Interviewer: The site centres on a leucine, the first of three in a row on a helix. The target is a DUF5615 domain-containing protein from an unclassified Bacteroidota, and the binder is a nanobody, both numbered sequentially.

Target: MKFILDAHIPPSLCDIFKRNGYKAMHTMNLPHKNESSDKEICKAAKKQGLIVITKDSDFYYSHLLLNEPEKLLLLKTGNISTQKLKSVFLKYLPEITKAFKTHNLIELHKDCLIY

Starting nanobody: DVQLVESGGGLVHPGGSLRLSCAASGRGGSIYAMGWFRQAPGKDREFVAAILWRTGTTYYADSVQGRFTISRDNDKNSVYLQMNSLKPEDTAVYYCAARFLFYDGGTERYIPYWGRGTQVTVSS

Predicted structure:
């Protein structure tokens, strides 16, 4: 199971996925880095089988209407510190990965998942 | 096979209004969501508005919020975009998009479809 984090998510969050046995990349690893378009991110995700992780509702609308990306983790945590975001991810990561076996859209809130 | 047919594009002066229509045809599935994207020359495709079919929940891009209204007619499998207070920046080809739910041997499949687009030009 593989992930790509968009530009607005701290790159250090990739370490949480990697330490738990998952592959993760950040948009800074793409040719246009943090200026990569939504189209480029979705193209990379399709080619490599990546789950897109983002706060941007434009990805939700594109998933809703176009199935682009095919799998989306939408962050609805609000403005929280990187430390707090990491703790929320650590808490929910086992359920997130289990849910993506049967679901394509997951929302992560501070205190729950919605899918 | 699903087909989407757009209509209602045209030329209008700034501050004017247009109403776009999109009718979905096809058999064997149900509409999950319908909506609109637009693409101006030399720019990437941009989300405009969407509506969830079952609940009627609507979504809008920030650039059109308060000026555009999306609506649906369940009986006609149609979606509409009322565009008011049009600006030159709204000039684009507007594409209808729909995602259909099909059941294939007990498996749910969500399939996206596109229309051919309709030109909207806002110019003096």
């Amino acid at each position: 199971m593989k992930f790509i984090l968009d530009a607005h998510i701290p790159p250090s969050l990739c370490d949480i996925f990697k330490r738990n046995g998952y592959k993760a990349m950040h948009t800074m690893n793409l040719p246009h880095k943090n200026e990569s378009s939504d189209k480029e991110i979705c193209k990379a995700a399709k080619k490599q089988g990546l789950i897109v992780i983002t706060k941007d509702s434009d990805f939700y609308y594109s998933h809703l209407l176009l199935n682009e990306p095919e799998k989306l983790l939408l962050l609805k945590t609000g403005n929280i510190s990187t430390q707090k975001l990491k703790s929320v991810f650590l808490k929910y990561l086992p359920e997130i990965t289990k849910a993506f076996k049967t679901h394509n859209l997951i929302e992560l809130h501070k205190d729950c998942l919605i899918y | 096979d699903v087909q989407l047919v757009e209509s209602g594009g045209g030329l209008v002066h700034p501050g004017g209004s247009l109403r776009l229509s999109c009718a979905a045809s096809g058999r064997g599935g149900s509409i999950y969501a319908m909506g609109w994207f637009r693409q101006a020359p030399g720019k990437d495709r941009e989300f405009v508005a969407a509506i969830l079919w079952r609940t009627g929940t609507t979504y809008y891009a920030d650039s059109v919020q308060g000026r555009f209204t999306i609506s649906r007619d369940n009986d006609k499998n149609s979606v509409y975009l009322q565009m008011n207070s049009l600006k030159p920046e709204d000039t684009a080809v507007y594409y209808c998009a729909a995602r259909f739910l099909f059941y294939d041997g007990g498996t749910e499949r969500y399939i996206p479809y596109w229309g051919r687009g309709t030109q909207v030009t806002v110019s003096s």

How do they meet?

Designer: That leucine is Leu64. The nanobody's CDR loops and framework cover the target's stretch from Tyr60 to Glu68. Every structure and change in binding here is computed, and none is measured. Each step edits the parent, the best design so far.

Interviewer: Begin with A97F+P112I in CDR3. Ala97 grazes target Leu65 and Leu66, while Pro112 rests on Leu66 and Asn67. What happens?

Designer: Computed binding goes down sharply, and no reliable pose emerges. Added bulk may crowd the leucines, or the loop may need proline's rigidity.

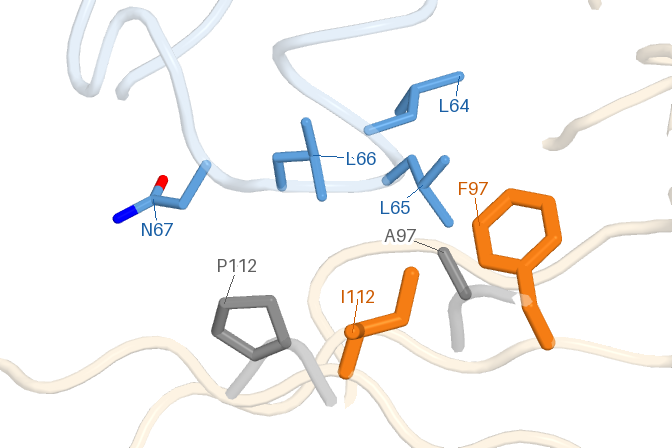
A97F+P112I beside target Leu64 to Asn67, with old side chains gray, new ones orange and target residues blue. Throughout, dashed lines are the polar contacts of just the one model drawn; a bond that most other predictions lack is treated as absent in the text.

Interviewer: What about L52R+R99K? Leu52 in CDR2 touches target Leu64. Arg99 in CDR3 lies against Leu65 and Asn67, hydrogen-bonding to Asn67 and the His63 backbone.

Designer: The predicted effect is positive, so this becomes the parent. Arg52 still touches Leu64. Lys99 keeps both bonds and adds one to the Leu64 backbone, and binder Tyr110 gains a backbone bond to Asn67. Lysine's compact charged tip may suit the carbonyls near the helix end, though either edit could be responsible.

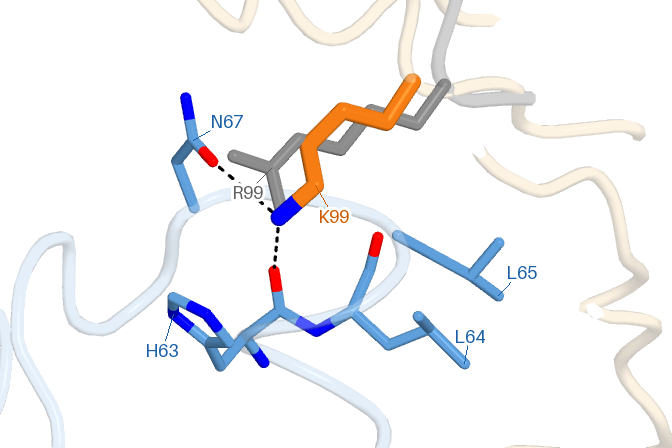
R99K with target His63, Leu64, Leu65 and Asn67.

Interviewer: Take Y32S+G35A in CDR1. Tyr32 covers target Leu64, and Gly35 just brushes Leu65.

Designer: This is predicted to bind far worse, with no dependable placement. Serine may leave Leu64 exposed, or even a methyl group at 35 may be too much.

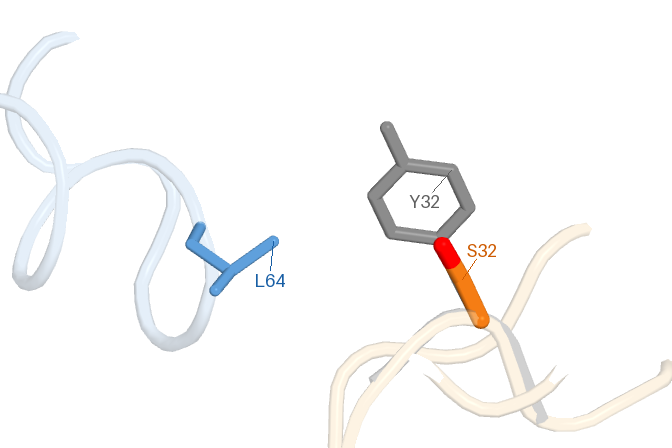
Y32S laid onto the earlier pose, with target Leu64.

Interviewer: And A33F+Y110L? Ala33 in CDR1 sits against target Leu64, and Tyr110 in CDR3 has that backbone bond to Asn67.

Designer: The predicted effect is strongly negative, and the complex is too uncertain to read. Phenylalanine plausibly overfills alanine's space, but the leucine may contribute.

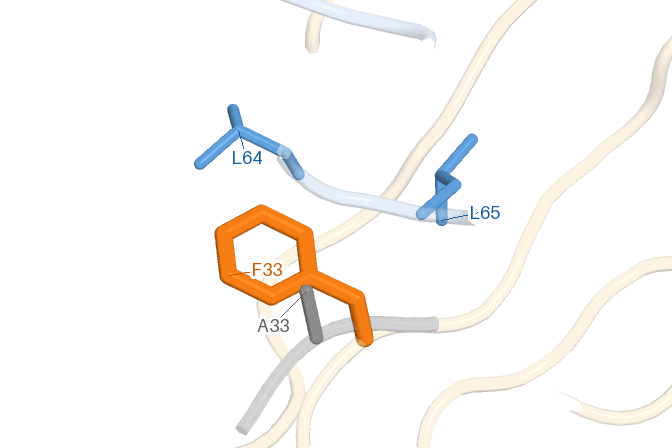
A33F near target Leu64 and Leu65.

Interviewer: Y32N+A33D changes two neighbours that both touch target Leu64. How does it fare?

Designer: Computed binding drops a long way. Asp33 still meets Leu64, but Asn32 makes no lasting contact. Losing a ring and putting a charge against leucine probably both spoil a hydrophobic fit.

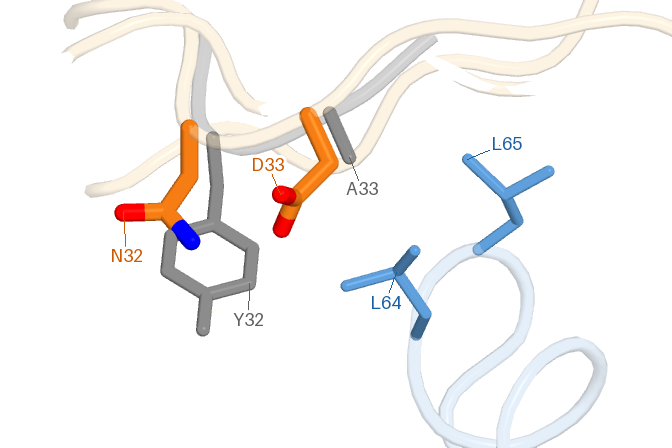
Y32N+A33D with target Leu64 and Leu65.

Interviewer: Consider Y59I+F102Y. Tyr59 in CDR2 hydrogen-bonds to target Tyr60 and touches Tyr60, Tyr61 and Leu64. Phe102 in CDR3 has no regular partner.

Designer: It is predicted to bind better, and both edits carry forward. Ile59 touches only Tyr60, and Tyr102 stays clear. Binder Tyr32 gains a bond to His63, Phe37 reaches Tyr61, and Lys99 leans on Asn67, while the Lys99–Leu64 and Tyr110–Asn67 bonds disappear. A smaller residue at 59 may let the helix settle differently, although that edit isn't isolated.

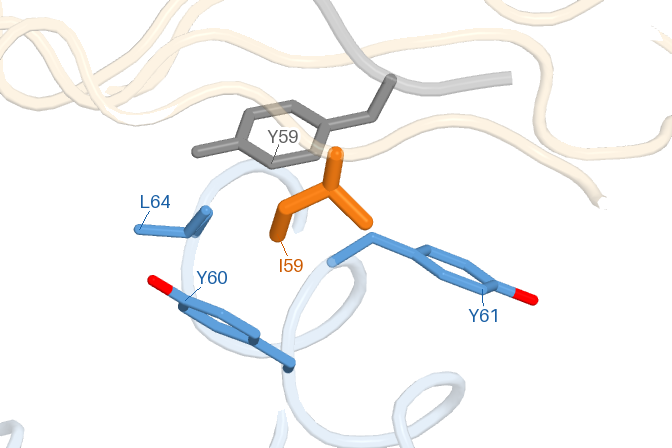
Y59I with target Tyr60, Tyr61 and Leu64.

Interviewer: Now I59K+P112H, where Ile59 rests on target Tyr60 and Pro112 on Leu66?

Designer: The model predicts much worse binding and cannot place the nanobody with confidence. Both edits put polar groups at hydrophobic contacts, which may be the trouble.

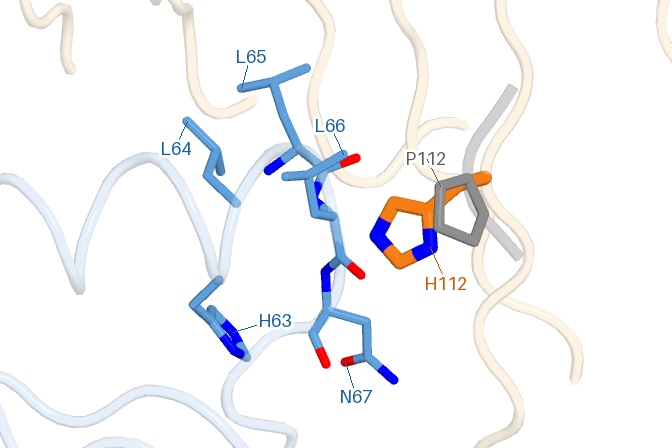
P112H beside target His63 through Asn67.

Interviewer: What of G35N+P112F? Gly35 skims target Leu65, and Pro112 meets Leu66.

Designer: Computed binding falls steeply, without a trustworthy pose. Phenylalanine is hydrophobic, so I suspect size or loop shape at 112, or crowding at 35.

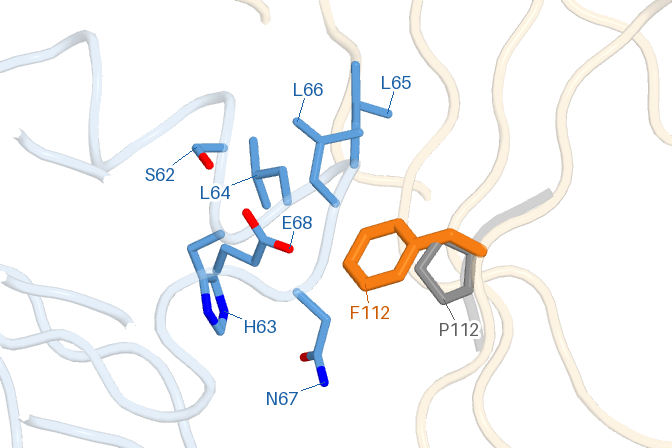
P112F laid onto the earlier pose, with target Ser62 through Glu68.

Interviewer: Next is Y110I+P112D. In this parent, Tyr110 touches and hydrogen-bonds to target Asn104, and Pro112 remains on Leu66.

Designer: The predicted effect is heavily negative. Ile110 only grazes Asn67, and Asp112 hardly reaches Leu65 and Leu66. Isoleucine has no hydroxyl to offer Asn104, and a carboxylate is probably a poor neighbour for leucines.

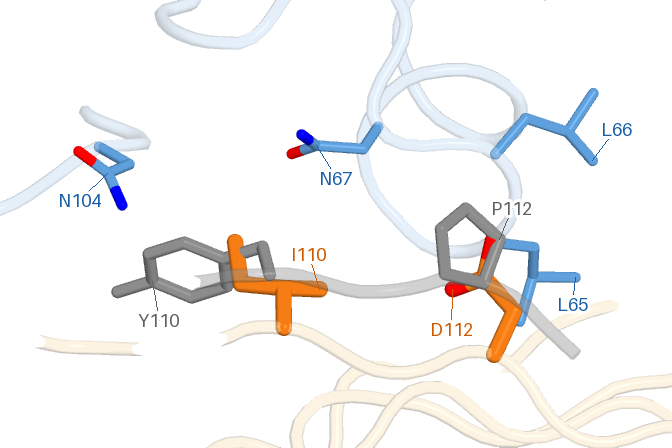
Y110I+P112D with target Leu65, Leu66, Asn67 and Asn104.

Interviewer: And A97W alone? Ala97 makes only glancing contact with target Leu65.

Designer: It is predicted to bind far worse, and no convincing complex forms. This edit stands alone, and together with the earlier phenylalanine it suggests there is no room for a ring here.

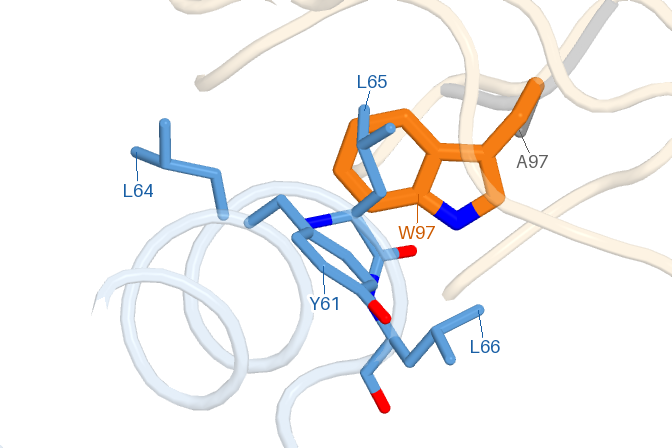
A97W laid onto the earlier pose, with target Tyr61, Leu64, Leu65 and Leu66.

Interviewer: How about I59Y+R109Y? Ile59 touches target Tyr60, while Arg109 in CDR3 holds nothing consistently.

Designer: Computed binding goes down. Tyr59 recovers its original contacts, binder Arg45 pairs with Glu68, Pro112 reaches Asn67, and Tyr109 finds no partner. However, the Tyr32–His63 bond and Phe37–Tyr61 contact vanish. Those may matter more, though the edit at 109 could also cost something.

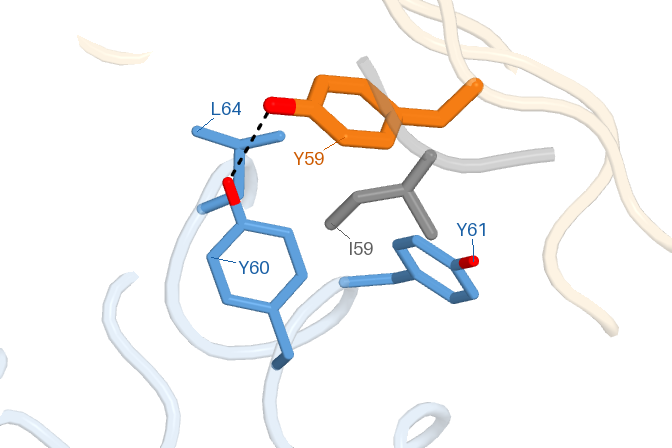
I59Y with target Tyr60, Tyr61 and Leu64.

Interviewer: Then I31P in CDR1, where Ile31 has no stable contact with the target?

Designer: The predicted effect is positive, making this the new parent. Pro31 stays off the target too, but binder Arg54 now lies against Tyr115, while Lys99 leaves Leu65. Proline may stiffen the loop that presents Tyr32 and Ala33; the contacts alone don't explain the gain.

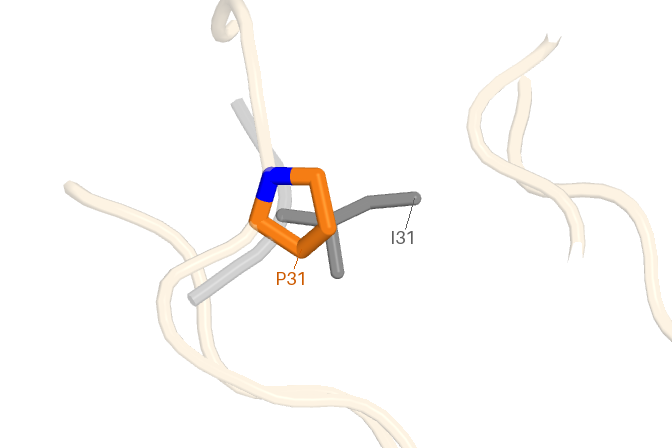
I31P, with no target residue close enough to draw.

Interviewer: What does R54G do? Arg54 in CDR2 rests on the target's terminal Tyr115 and hydrogen-bonds to its backbone.

Designer: That design is predicted to bind worse. Gly54 reaches nothing, binder Tyr32 loses His63, and Phe37 loses Tyr61. Arginine's long, charged side chain seems to provide an outer anchor that steadies the central contacts.

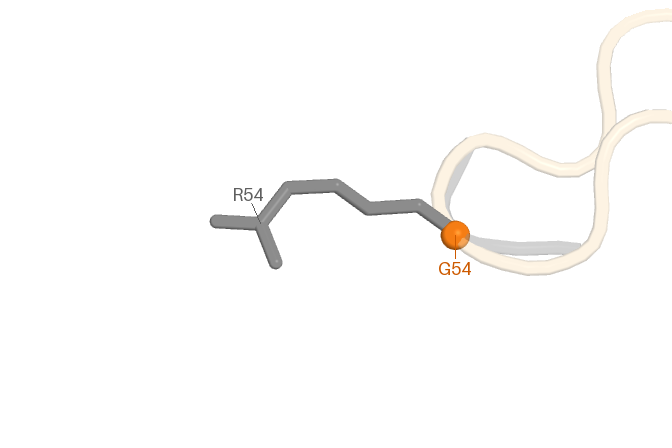
R54G, with the old binder laid onto the new pose and no target residue close enough to draw.

Interviewer: And Y110F? Tyr110 once again has its backbone bond to target Asn67.

Designer: Down goes computed binding. Phe110 merely brushes Asn67 and Asn104. Only a hydroxyl is removed, so it may help position the loop beside these polar residues, even though the lost bond involves backbone.

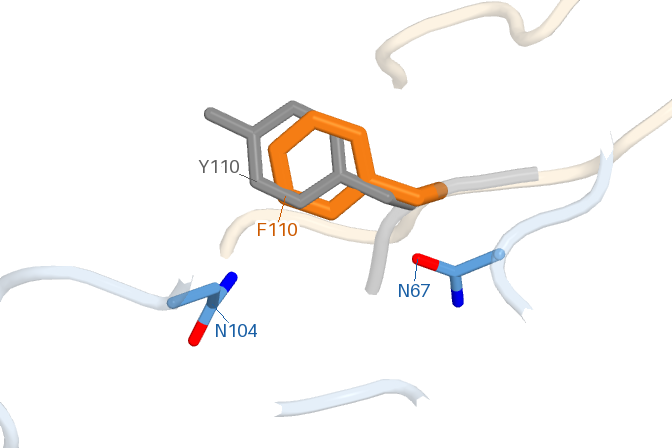
Y110F with target Asn67 and Asn104.

Interviewer: Take R54S+I59Y, with Arg54 on target Tyr115 and Ile59 on Tyr60.

Designer: The predicted effect is negative. Ser54 makes no lasting contact, Tyr59 regains its old partners, and binder Lys99 touches Leu65. Again Tyr32 loses His63 and Phe37 loses Tyr61. Serine, like glycine, is probably too short, and tyrosine doesn't make up for it.

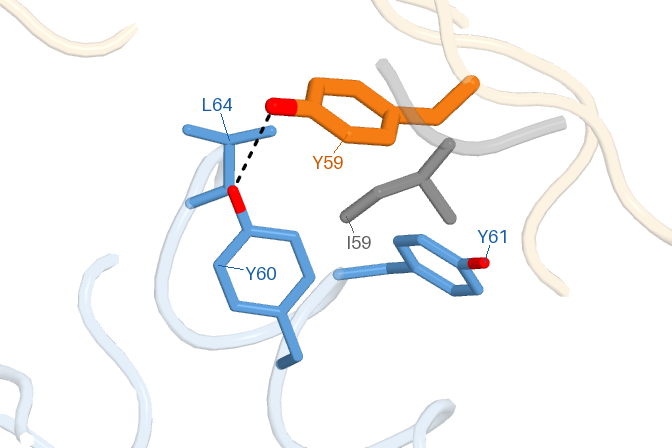
I59Y beside target Tyr60, Tyr61 and Leu64.

Interviewer: What about A33V+K99S? Both old residues touch target Leu64, and Lys99 also bonds to Asn67 and the His63 backbone.

Designer: Predicted binding is far worse, and the pose is unresolved. Serine likely cannot span lysine's partners, and branched valine may crowd Leu64.

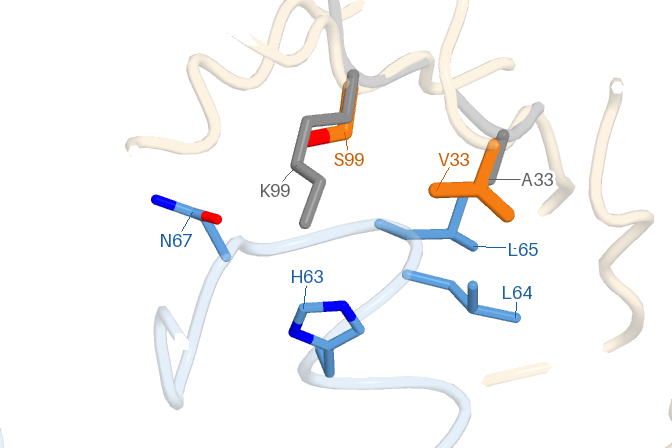
A33V+K99S laid onto the earlier pose, with target His63, Leu64, Leu65 and Asn67.

Interviewer: And K99Y+Y110L? Each old residue bonds to target Asn67, with Lys99 also holding His63 and Leu64.

Designer: Computed binding plunges, leaving no credible arrangement. A stiff, neutral ring probably can't mimic lysine's flexible reach and charge, but the change at 110 may share the blame.

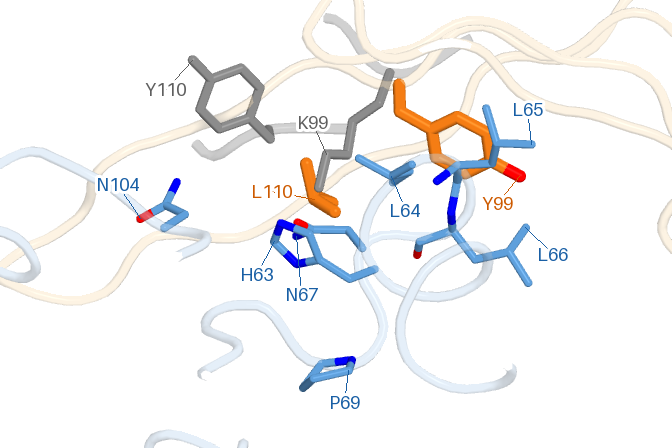
K99Y+Y110L laid onto the earlier pose, with target His63 through Asn67, Pro69 and Asn104.

Interviewer: Consider A33D+R52L. Ala33 touches target Leu64. In this parent, Arg52 touches Leu64 and Leu105, bonds to the Leu105 backbone, and forms a salt bridge with Glu107.

Designer: The predicted effect is large and negative. Leu52 keeps only Leu64, Asp33 scarcely meets Leu64 and Leu65, and binder Tyr32 loses His63 and Leu64. New contacts from binder Arg45 and Lys99 don't compensate. Leucine cannot pair with glutamate, and aspartate again seems unsuited to this hydrophobic spot.

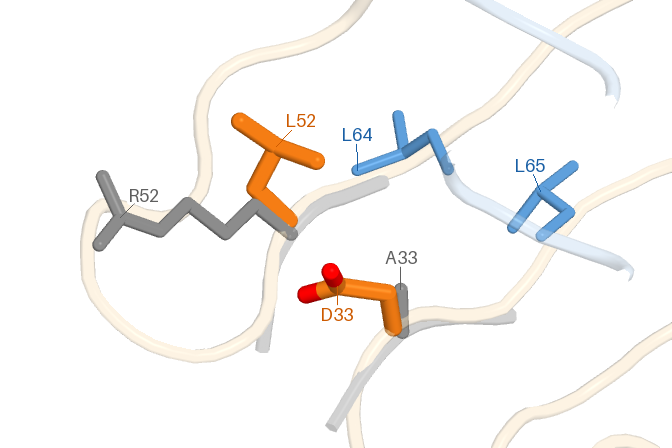
A33D+R52L, with the old binder laid onto the new pose, beside target Leu64 and Leu65.

Interviewer: How does Y32P+Y110L fare? Tyr32 lies on target His63 and Leu64 and bonds to His63, while Tyr110 has its backbone bond to Asn67.

Designer: It is predicted to bind much worse. Leu110 keeps that bond, but Pro32 falls out of contact. Binder Phe37 loses Tyr61, Arg52 gives up Leu64 and its Leu105 bond for a bond to Tyr60, and Lys99 bonds to the Leu64 backbone. The missing ring at 32 is a likely cause, though it isn't isolated.

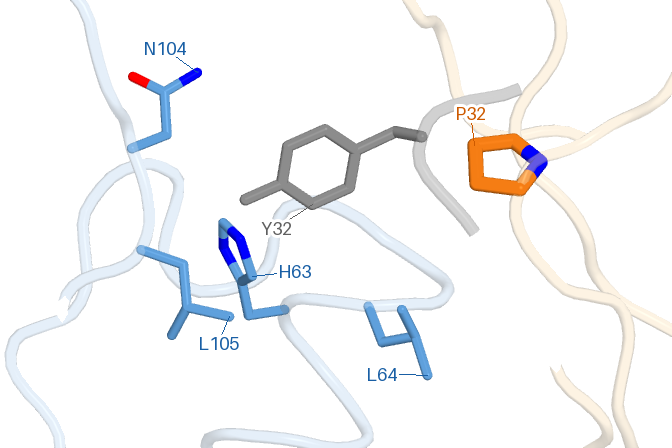
Y32P with target His63, Leu64, Asn104 and Leu105.

Interviewer: Which design comes out best overall?

Designer: The one carrying I31P+L52R+Y59I+R99K+F102Y. It is predicted to bind far better than the start, and its modelled interface is confident.

Final nanobody: DVQLVESGGGLVHPGGSLRLSCAASGRGGSPYAMGWFRQAPGKDREFVAAIRWRTGTTIYADSVQGRFTISRDNDKNSVYLQMNSLKPEDTAVYYCAAKFLYYDGGTERYIPYWGRGTQVTVSS

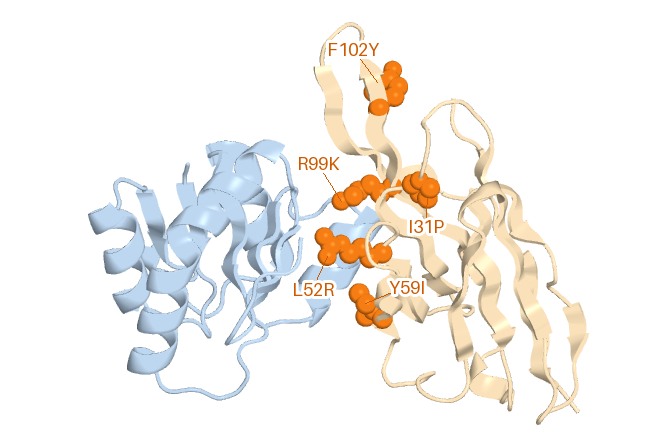
The final complex, with the target pale blue, the binder pale orange and side chains differing from the start as orange spheres.

Interviewer: So what does this target want from a binder?

Designer: The predictions favor a close hydrophobic fit around its three leucines. Binder Tyr32 and Ala33 meet Leu64; Phe37, Phe47 and Ala50 meet Leu65; and Phe37, Pro112 and Trp114 meet Leu66. The two phenylalanines also cover Tyr61, while Ile59 rests on Tyr60.

Around that core, they favor long, positive side chains: Lys99 for the His63 backbone and Asn67, Arg52 for Leu105 and Glu107, and Arg54 for Tyr115. They also favor tyrosine at binder positions 32 and 110, and proline at 31.

They argue against a large ring at 97, shortening Arg54, or removing Tyr110's hydroxyl. Less certainly, because those edits come in pairs, they disfavor enlarging Ala33 or Gly35, replacing Tyr32, Lys99 or Pro112, and putting aspartate against the target's leucines.